# Designing a binder for UPF0102 protein CODIS_00140

The target is UPF0102 protein CODIS_00140 from Gammaproteobacteria, possibly a single domain of it.

Target sequence: MIAKHLEYGQQAEQQALDFLQSRGLRLQERNFRCKTGEIDLVMRDAGTLVFVEVRFRQSNDFGRALETVTASKQRKLLATANRYIQMKRIDSACRFDIVALNGSGSTPMEWIKNAIQIAW

The starting design is a 73-residue minibinder built mainly from helices.

Starting design: SVEELLEELRRLAKKTKSASAKIRAAALYLSIREKIEKGEFDEKLDREFSKQLREAIRFLKAKNKKEAEEAAQ

Structure prediction before any mutation:
């Protein structure tokens, strides 16, 4: 059964953060927001800056969580990431990851590195 | 023209191995394409975008040249 007490967003973000930290990533910023959009987590994986999108579903529709970064969402993520890079004067390697959480599935969390490819 | 500069930017960004350079180029490319698509494109924006595009192209050319030199060693 999908538990209704699982809170939208905040619990999923915290679970993703704990997971990524257990894998050696360091938190840089949480919920970075500007006019173009928002980024759930900004992490460091050694010298690489990692922009993390956290996806959570209350059902076990795992495929949609993994495939559904729309062109519009990608554009907003790219613009927002670029704003962060400019503001913080980042000159390091960067990537976009997805952490997908499933409240009721056999695969409760999946971390997909380099999950977002630029569609030109 | 801005269209020619956009295509040059896209071409150079696809070649670079730097993820941060790709992100910076992609953000600029998509923002300008959106303005053109919406018809929000006048002579002032043309000059501003051309300036930004030329700077981004210059940066990517330097980056790609350095990457090519490193690959040749």
């Amino acid at each position: 059964m999908i538990a209704k007490h699982l809170e939208y967003g905040q619990q999923a973000e915290q679970q993703a953060l704990d997971f990524l930290q257990s894998r050696g990533l360091r938190l840089q910023e949480r919920n970075f927001r500007c006019k173009t959009g928002e980024i759930d987590l900004v992490m460091r994986d050694a010298g690489t800056l990692v922009f993390v999108e956290v996806r959570f579903r209350q059902s076990n529709d795992f495929g949609r969580a993994l495939e559904t970064v729309t062109a519009s969402k990608q554009r907003k993520l790219l613009a927002t990431a670029n704003r962060y890079i400019q503001m913080k004067r980042i000159d390091s390697a960067c990537r976009f990851d997805i952490v997908a959480l499933n409240g009721s599935g056999s695969t409760p969390m999946e971390w997909i590195k380099n999950a977002i490819q630029i569609a030109w | 023209s801005v269209e020619e500069l956009l295509e040059e930017l896209r071409r150079l960004a696809k070649k670079t191995k730097s993820a941060s350079a790709k992100i910076r180029a992609a953000a600029l490319y998509l923002s300008i394409r959106e303005k053109i698509e919406k018809g929000e494109f006048d002579e002032k924006l043309d000059r501003e975008f051309s300036k930004q595009l030329r700077e981004a192209i210059r940066f990517l050319k330097a980056k790609n040249k350095k990457e090519a030199e490193e690959a040749a060693q």

How does it sit? The structural model finds no placement on the target that it can trust, so no starting contact can be described. Each mutant below is compared with the reference, the best design so far. Structures and outcomes alike are computed, not measured: they are likely but unverified.

## S18M and A27V

What happens when S18, in the loop before the binder's second helix, becomes methionine, and A27, within that helix, becomes valine?

Prediction: the pair is beneficial by a large margin and becomes the reference. The binder now has a trusted pose. M18 pairs backbone to backbone with the target's C94 and its side chain rests on I118, while V27 sits against L78 and N82. Added greasy surface probably helps, though the two swaps can't be separated.

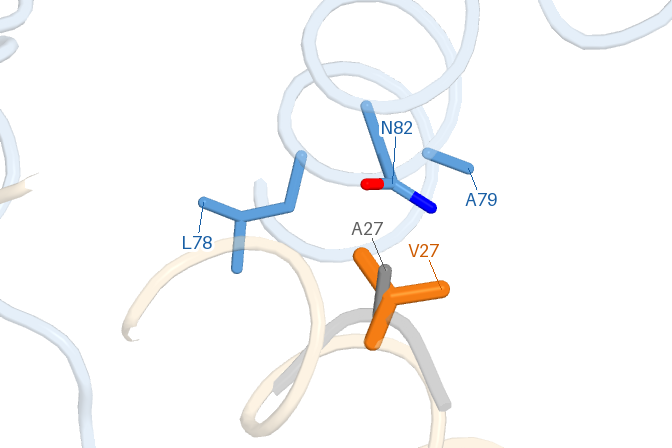
Close-up of A27V, with the old side chain in gray, the new one in orange and the target's L78, A79 and N82 in blue. Throughout, dashed lines are the polar contacts of just the one model drawn; the text follows the consensus of the predictions, so the two can differ.

## K63M

K63 is on the third helix. Can an uncharged methionine replace this lysine?

Prediction: this mutant is strongly deleterious, and the reference stands. In the reference, K63 forms a salt bridge with the target's D91. Methionine has no charge to offer that aspartate, which may be part of the problem, but the model also loses its trusted pose altogether, more than one lost contact readily explains.

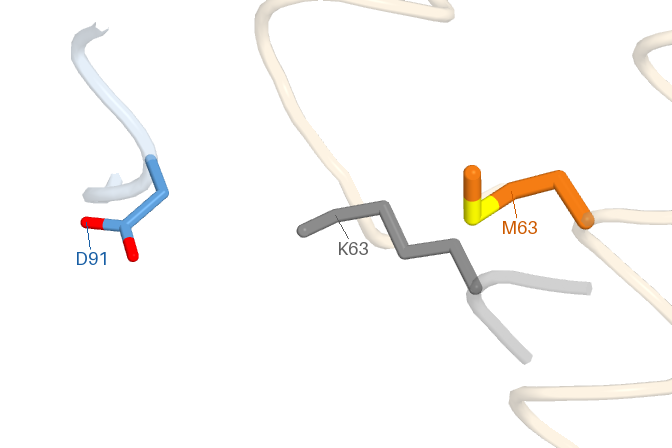
Close-up of K63M beside the target's D91.

## R24Y

R24 is on the second helix. Does an aromatic ring serve better than its long, charged chain?

Prediction: it ranks far worse, so R24 stays. The arginine only grazes the target's N82, and the tyrosine mutant has no dependable pose to compare. The contacts don't explain so large a drop.

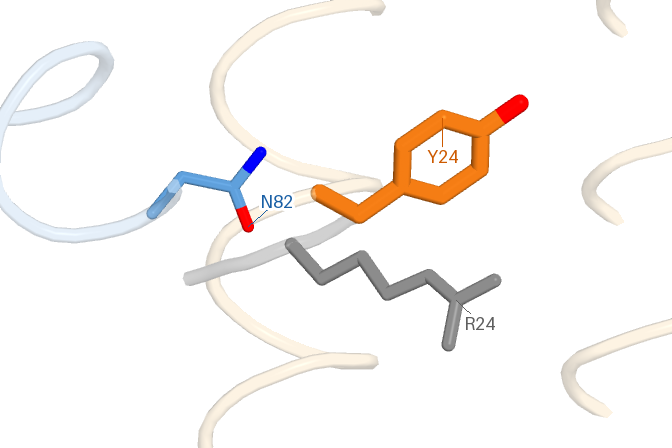
Close-up of R24Y near the target's N82.

## A26M and L30M

Two second-helix residues, A26 and L30, both become methionine. Is more flexible, greasy bulk welcome?

Prediction: the double mutant is expected to be a much weaker binder, and it is set aside. In the reference, A26 nestles against I118 and W120 of the target, and L30 against R75. With both swaps the pose is no longer reliable. Methionine may be too large for the space alanine fills, but the pair doesn't show which swap does the harm.

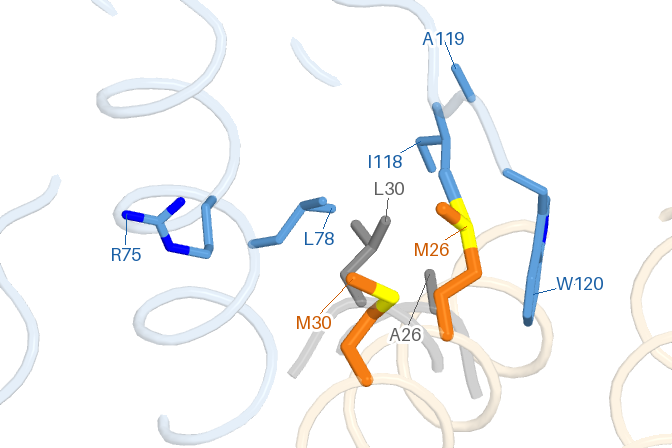
Close-up of A26M and L30M, with the target's R75, L78, I118, A79 and W120.

## I23K and A26I

Here I23 gains a charge as lysine, while A26 grows into isoleucine. Can the second helix take both?

Prediction: strongly deleterious; the reference is unchanged. I23 had been lying against the target's N82, I85, C94 and F96, and A26 against I118 and W120. No trustworthy pose remains. A charged lysine is a poor match for a largely greasy patch, a likely contributor, though A26I may share the blame.

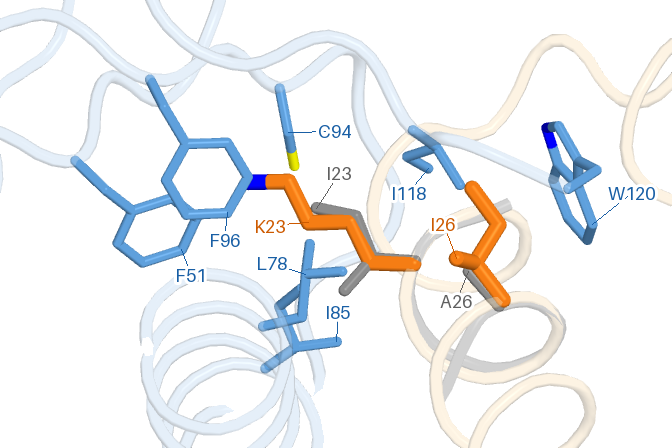
Close-up of I23K and A26I, laid onto the earlier design's pose, with the target's F51, L78, I85, C94, F96, I118 and W120.

## S20Y and Y29I

What if S20, at the start of the second helix, becomes tyrosine while Y29, further along, gives up its ring for isoleucine?

Prediction: this combination ranks far worse and is dropped. S20 touches the target's I85 and I90, its side chain hydrogen-bonds to the backbone of I90 and S92, and its own backbone pairs with that of S92. Y29 meets W120. The trusted pose disappears with both swaps; tyrosine's bulk in serine's place is one plausible reason.

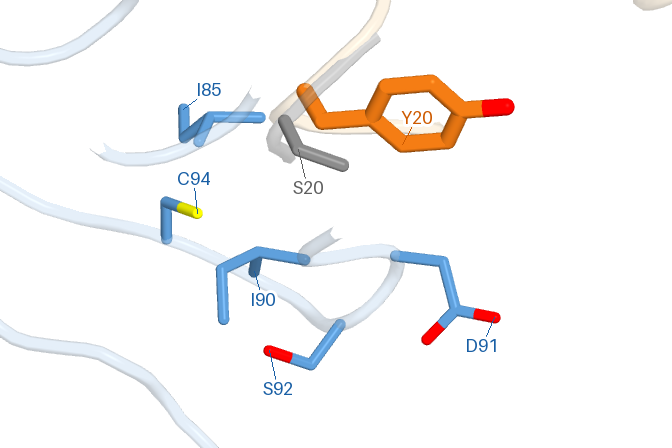
Close-up of S20Y, with the target's I85, I90, D91, S92 and C94.

## K14F and A19Q

K14 on the first helix becomes phenylalanine, and A19 in the loop becomes glutamine. Do a ring and a longer polar chain help?

Prediction: the mutant is a weaker binder, so neither swap is kept. F14 still covers the target's W120, as K14 did. A19 made only light contact with S92, A93 and C94, whereas Q19 leans on C94. Elsewhere, the binder's K22 loses its hold on I118. That loss fits the poorer ranking, but the contacts don't say which swap causes it.

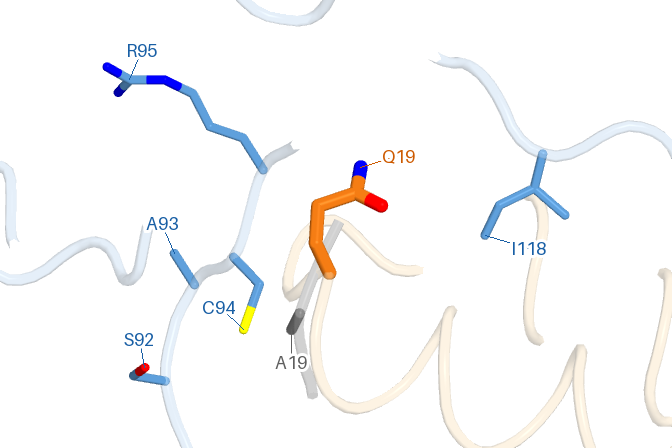
Close-up of A19Q, with the target's S92, A93, C94, R95 and I118.

## A13D and V27I

A13, on the first helix, takes on a negative charge as aspartate; V27, on the second, grows slightly into isoleucine. Is either position forgiving?

Prediction: together they are severely deleterious, and the reference holds. A13 sits against the target's W120, and V27 against L78 and N82. The model no longer finds a dependable pose. Placing a charge against that tryptophan is a likely cost, but V27I isn't tested alone.

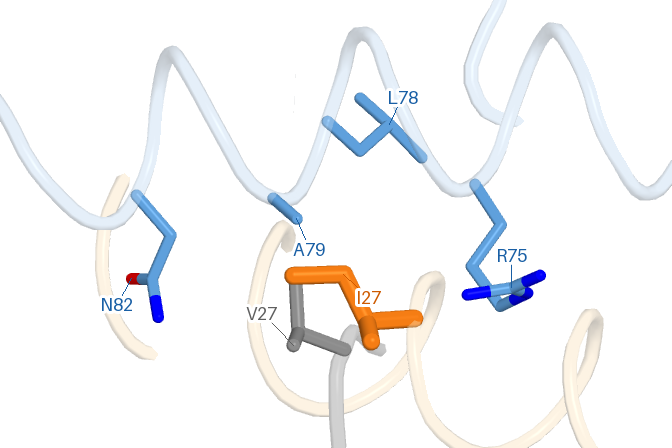
Close-up of V27I, with the target's R75, L78, A79 and N82.

## L30F

L30 becomes phenylalanine with nothing else altered. Does a flat aromatic ring suit this point on the second helix?

Prediction: yes, it is highly beneficial, and F30 joins the reference. Leucine touched only the target's R75; phenylalanine keeps that contact and adds I118 and W120. The larger aromatic surface probably accounts for the gain, which belongs to this swap alone.

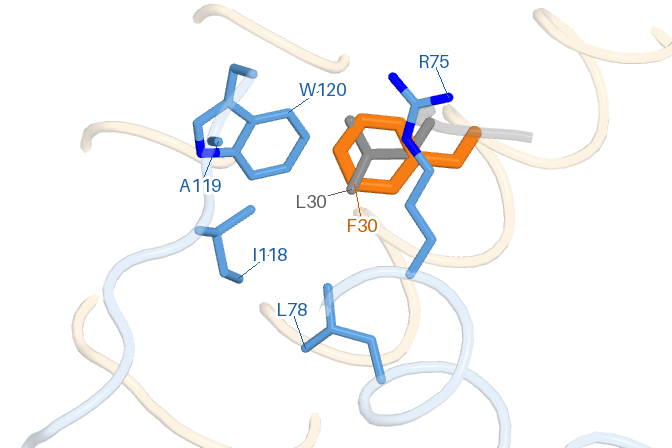
Close-up of L30F, with the target's R75, L78, I118, A79 and W120.

## K14R and V27A

K14 keeps its positive charge as arginine, while V27 shrinks to alanine. How much does the small valine matter?

Prediction: the pair ranks worse and isn't carried forward. R14 still covers the target's W120. V27 had touched L78, A79 and N82, but A27 keeps only N82. I23 gains A81, while F30 loses W120. Less greasy surface at position 27 is a reasonable explanation, with K14R's share unknown.

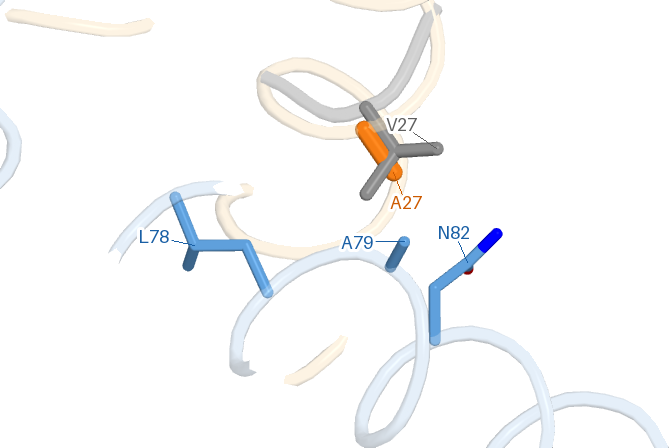
Close-up of V27A, with the target's L78, A79 and N82.

## S20P and E34D

S20 becomes proline, and E34, further down the second helix, becomes the slightly shorter aspartate. Can the design do without serine's hydrogen bonds?

Prediction: the change is neutral, so the reference stays as it was. P20 gives up the bonds to I90 and S92 but still touches the target's I85 and I90, and adds D91 and C94. M18 also reaches C94, and F30 reaches A119. These gains may offset the lost bonds. Position 34 has no steady contact either way.

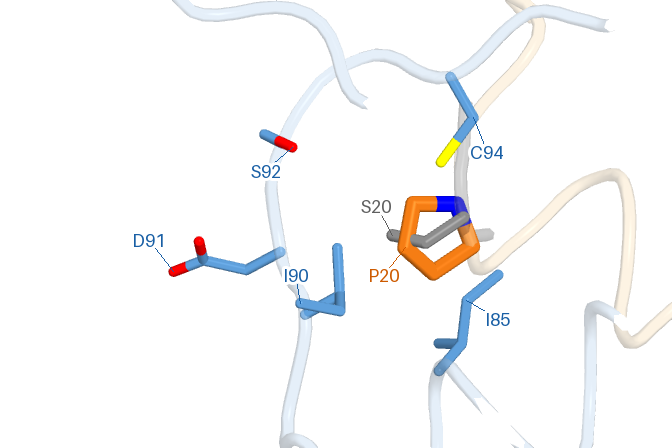
Close-up of S20P, with the target's I85, I90, D91, S92 and C94.

## A13E and S20F

A13 becomes glutamate, and S20 becomes phenylalanine. Can a longer acid and a large ring fit here?

Prediction: this mutant is expected to bind far more weakly, and it is rejected. No reliable pose survives, so A13's contact with the target's W120 and S20's with I85, I90 and S92 can't be counted on. Charge at 13 and bulk at 20 are both suspects, and the result can't divide the blame.

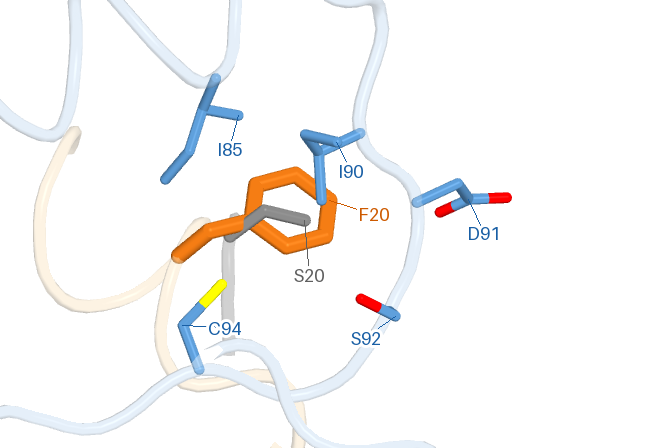
Close-up of S20F, with the target's I85, I90, D91, S92 and C94.

## I23F and A26G

I23 becomes a phenylalanine, and A26 loses its only side-chain carbon to become glycine. Does the ring make up for the lost methyl?

Prediction: no, the double mutant ranks far worse, and the reference remains. F23 gains the target's R95, I116 and I118 but loses N82 and I85, while G26 only skims I118 and W120. The whole binder shifts, and M18 loses both its backbone pairing with C94 and its contact with I118. More contacts for one residue don't guarantee a better fit; the larger ring may force the move.

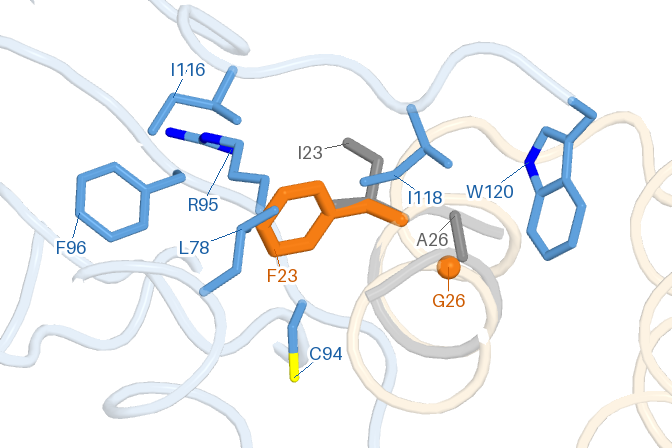
Close-up of I23F and A26G, the old binder laid onto the new pose, with the target's L78, C94, R95, F96, I116, I118 and W120.

## K14L and I23T

K14 becomes leucine, and I23 becomes the smaller, more polar threonine. Which matters more, grease on the first helix or on the second?

Prediction: the pair is heavily deleterious and goes no further. L14 still covers the target's W120, but T23 keeps only C94 and F96, losing L78, N82 and I85. The pose shifts again and M18 gives up its contacts, even as R24 gains I85 and a side-chain hydrogen bond to the backbone of I90. Threonine's smaller greasy surface is a likely factor.

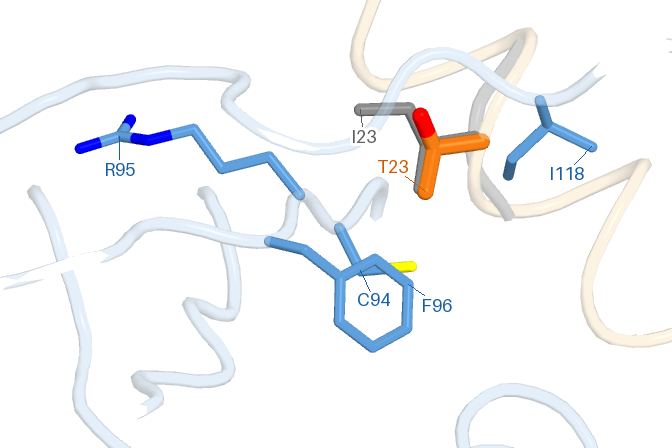
Close-up of I23T, the old binder laid onto the new pose, with the target's C94, R95, F96 and I118.

## M18I and S20Y

M18 becomes the branched isoleucine, and S20 becomes tyrosine. Is the loop tolerant of another greasy residue?

Prediction: the mutant ranks far worse, leaving the reference in place. I18 has no steady contact, so the backbone pairing with C94 and the touch on I118 are gone. Y20 meets the target's I85 and D91 but loses serine's hydrogen bonds. I23 also leaves C94, and K63 loses its salt bridge with D91. Tyrosine's size may disturb this edge, but the swaps aren't separated.

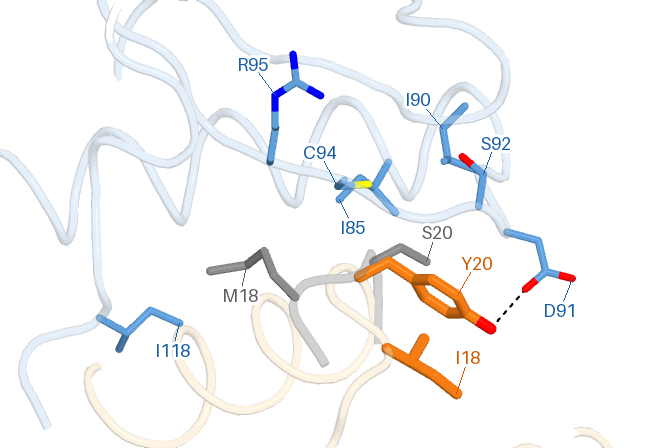
Close-up of S20Y and M18I, with the target's I85, I90, D91, S92, C94, R95 and I118.

## S20P and K63Q

S20 becomes proline, this time with K63 changed to uncharged but polar glutamine. Can the design spare both serine's hydrogen bonds and lysine's charge?

Prediction: yes, the pair is beneficial, and both swaps enter the reference. P20 touches the target's I85, I90, D91 and C94. Q63 has no steady contact, so the salt bridge with D91 is gone. M18 now also reaches C94 and F96 with its side chain, and F30 reaches A119. These greasy contacts may outweigh the lost polar ones, though neither swap can claim the gain alone.

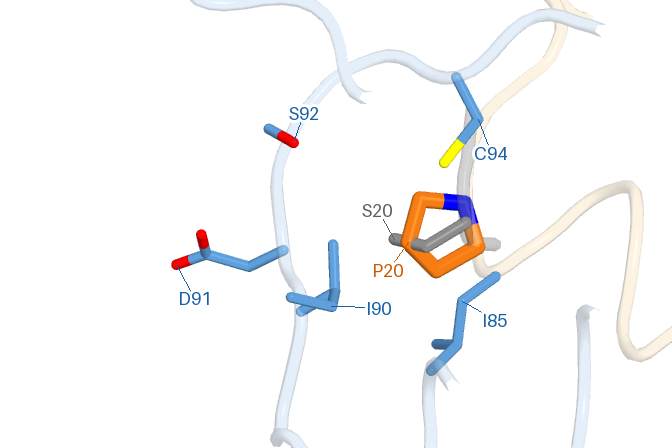
Close-up of S20P, with the target's I85, I90, D91, S92 and C94.

## The best design

The overall best is this last reference, carrying S18M, S20P, A27V, L30F and K63Q. It is predicted to be a far stronger binder than the starting design, with a trusted pose.

Final design: SVEELLEELRRLAKKTKMAPAKIRAAVLYFSIREKIEKGEFDEKLDREFSKQLREAIRFLKAQNKKEAEEAAQ

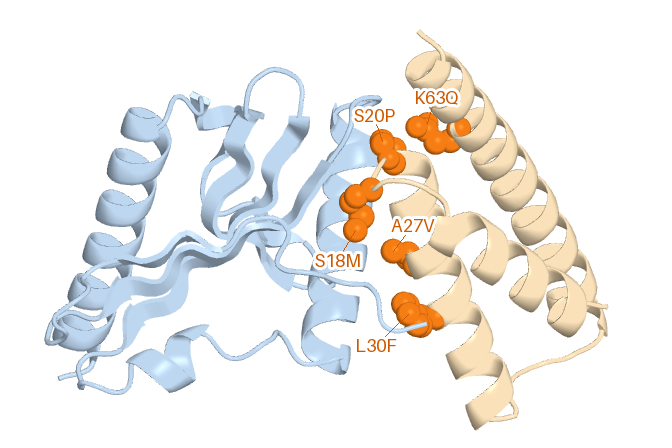
The whole final complex, with the target in pale blue, the binder in pale orange and the side chains that differ from the start as orange spheres.

## What this target wants from a binder

The predictions favor a greasy second helix. I23 lies against N82, I85, C94 and F96; lysine, phenylalanine and threonine there all appear in much poorer mutants, always with a partner swap. V27 covers L78 and N82, and neither alanine nor isoleucine came out ahead, again in pairs. Position 30 gives the clearest lesson: phenylalanine beats leucine on its own, reaching R75, I118 and W120.

Around W120, the predictions favor keeping A13 and A26 small. Acids at 13, and glycine, isoleucine or methionine at 26, occur only in mutants that fared far worse, though never alone. K14 touches W120 too, but other side chains that kept this contact brought no visible gain.

At the edge near C94, methionine at 18 looks useful, and compact serine or proline at 20 is safer than a large ring. K63 is subtler: methionine alone is harmful, yet glutamine is accepted alongside S20P, so the salt bridge to D91 seems replaceable in the right setting. R24 is best left alone, for reasons the contacts don't reveal.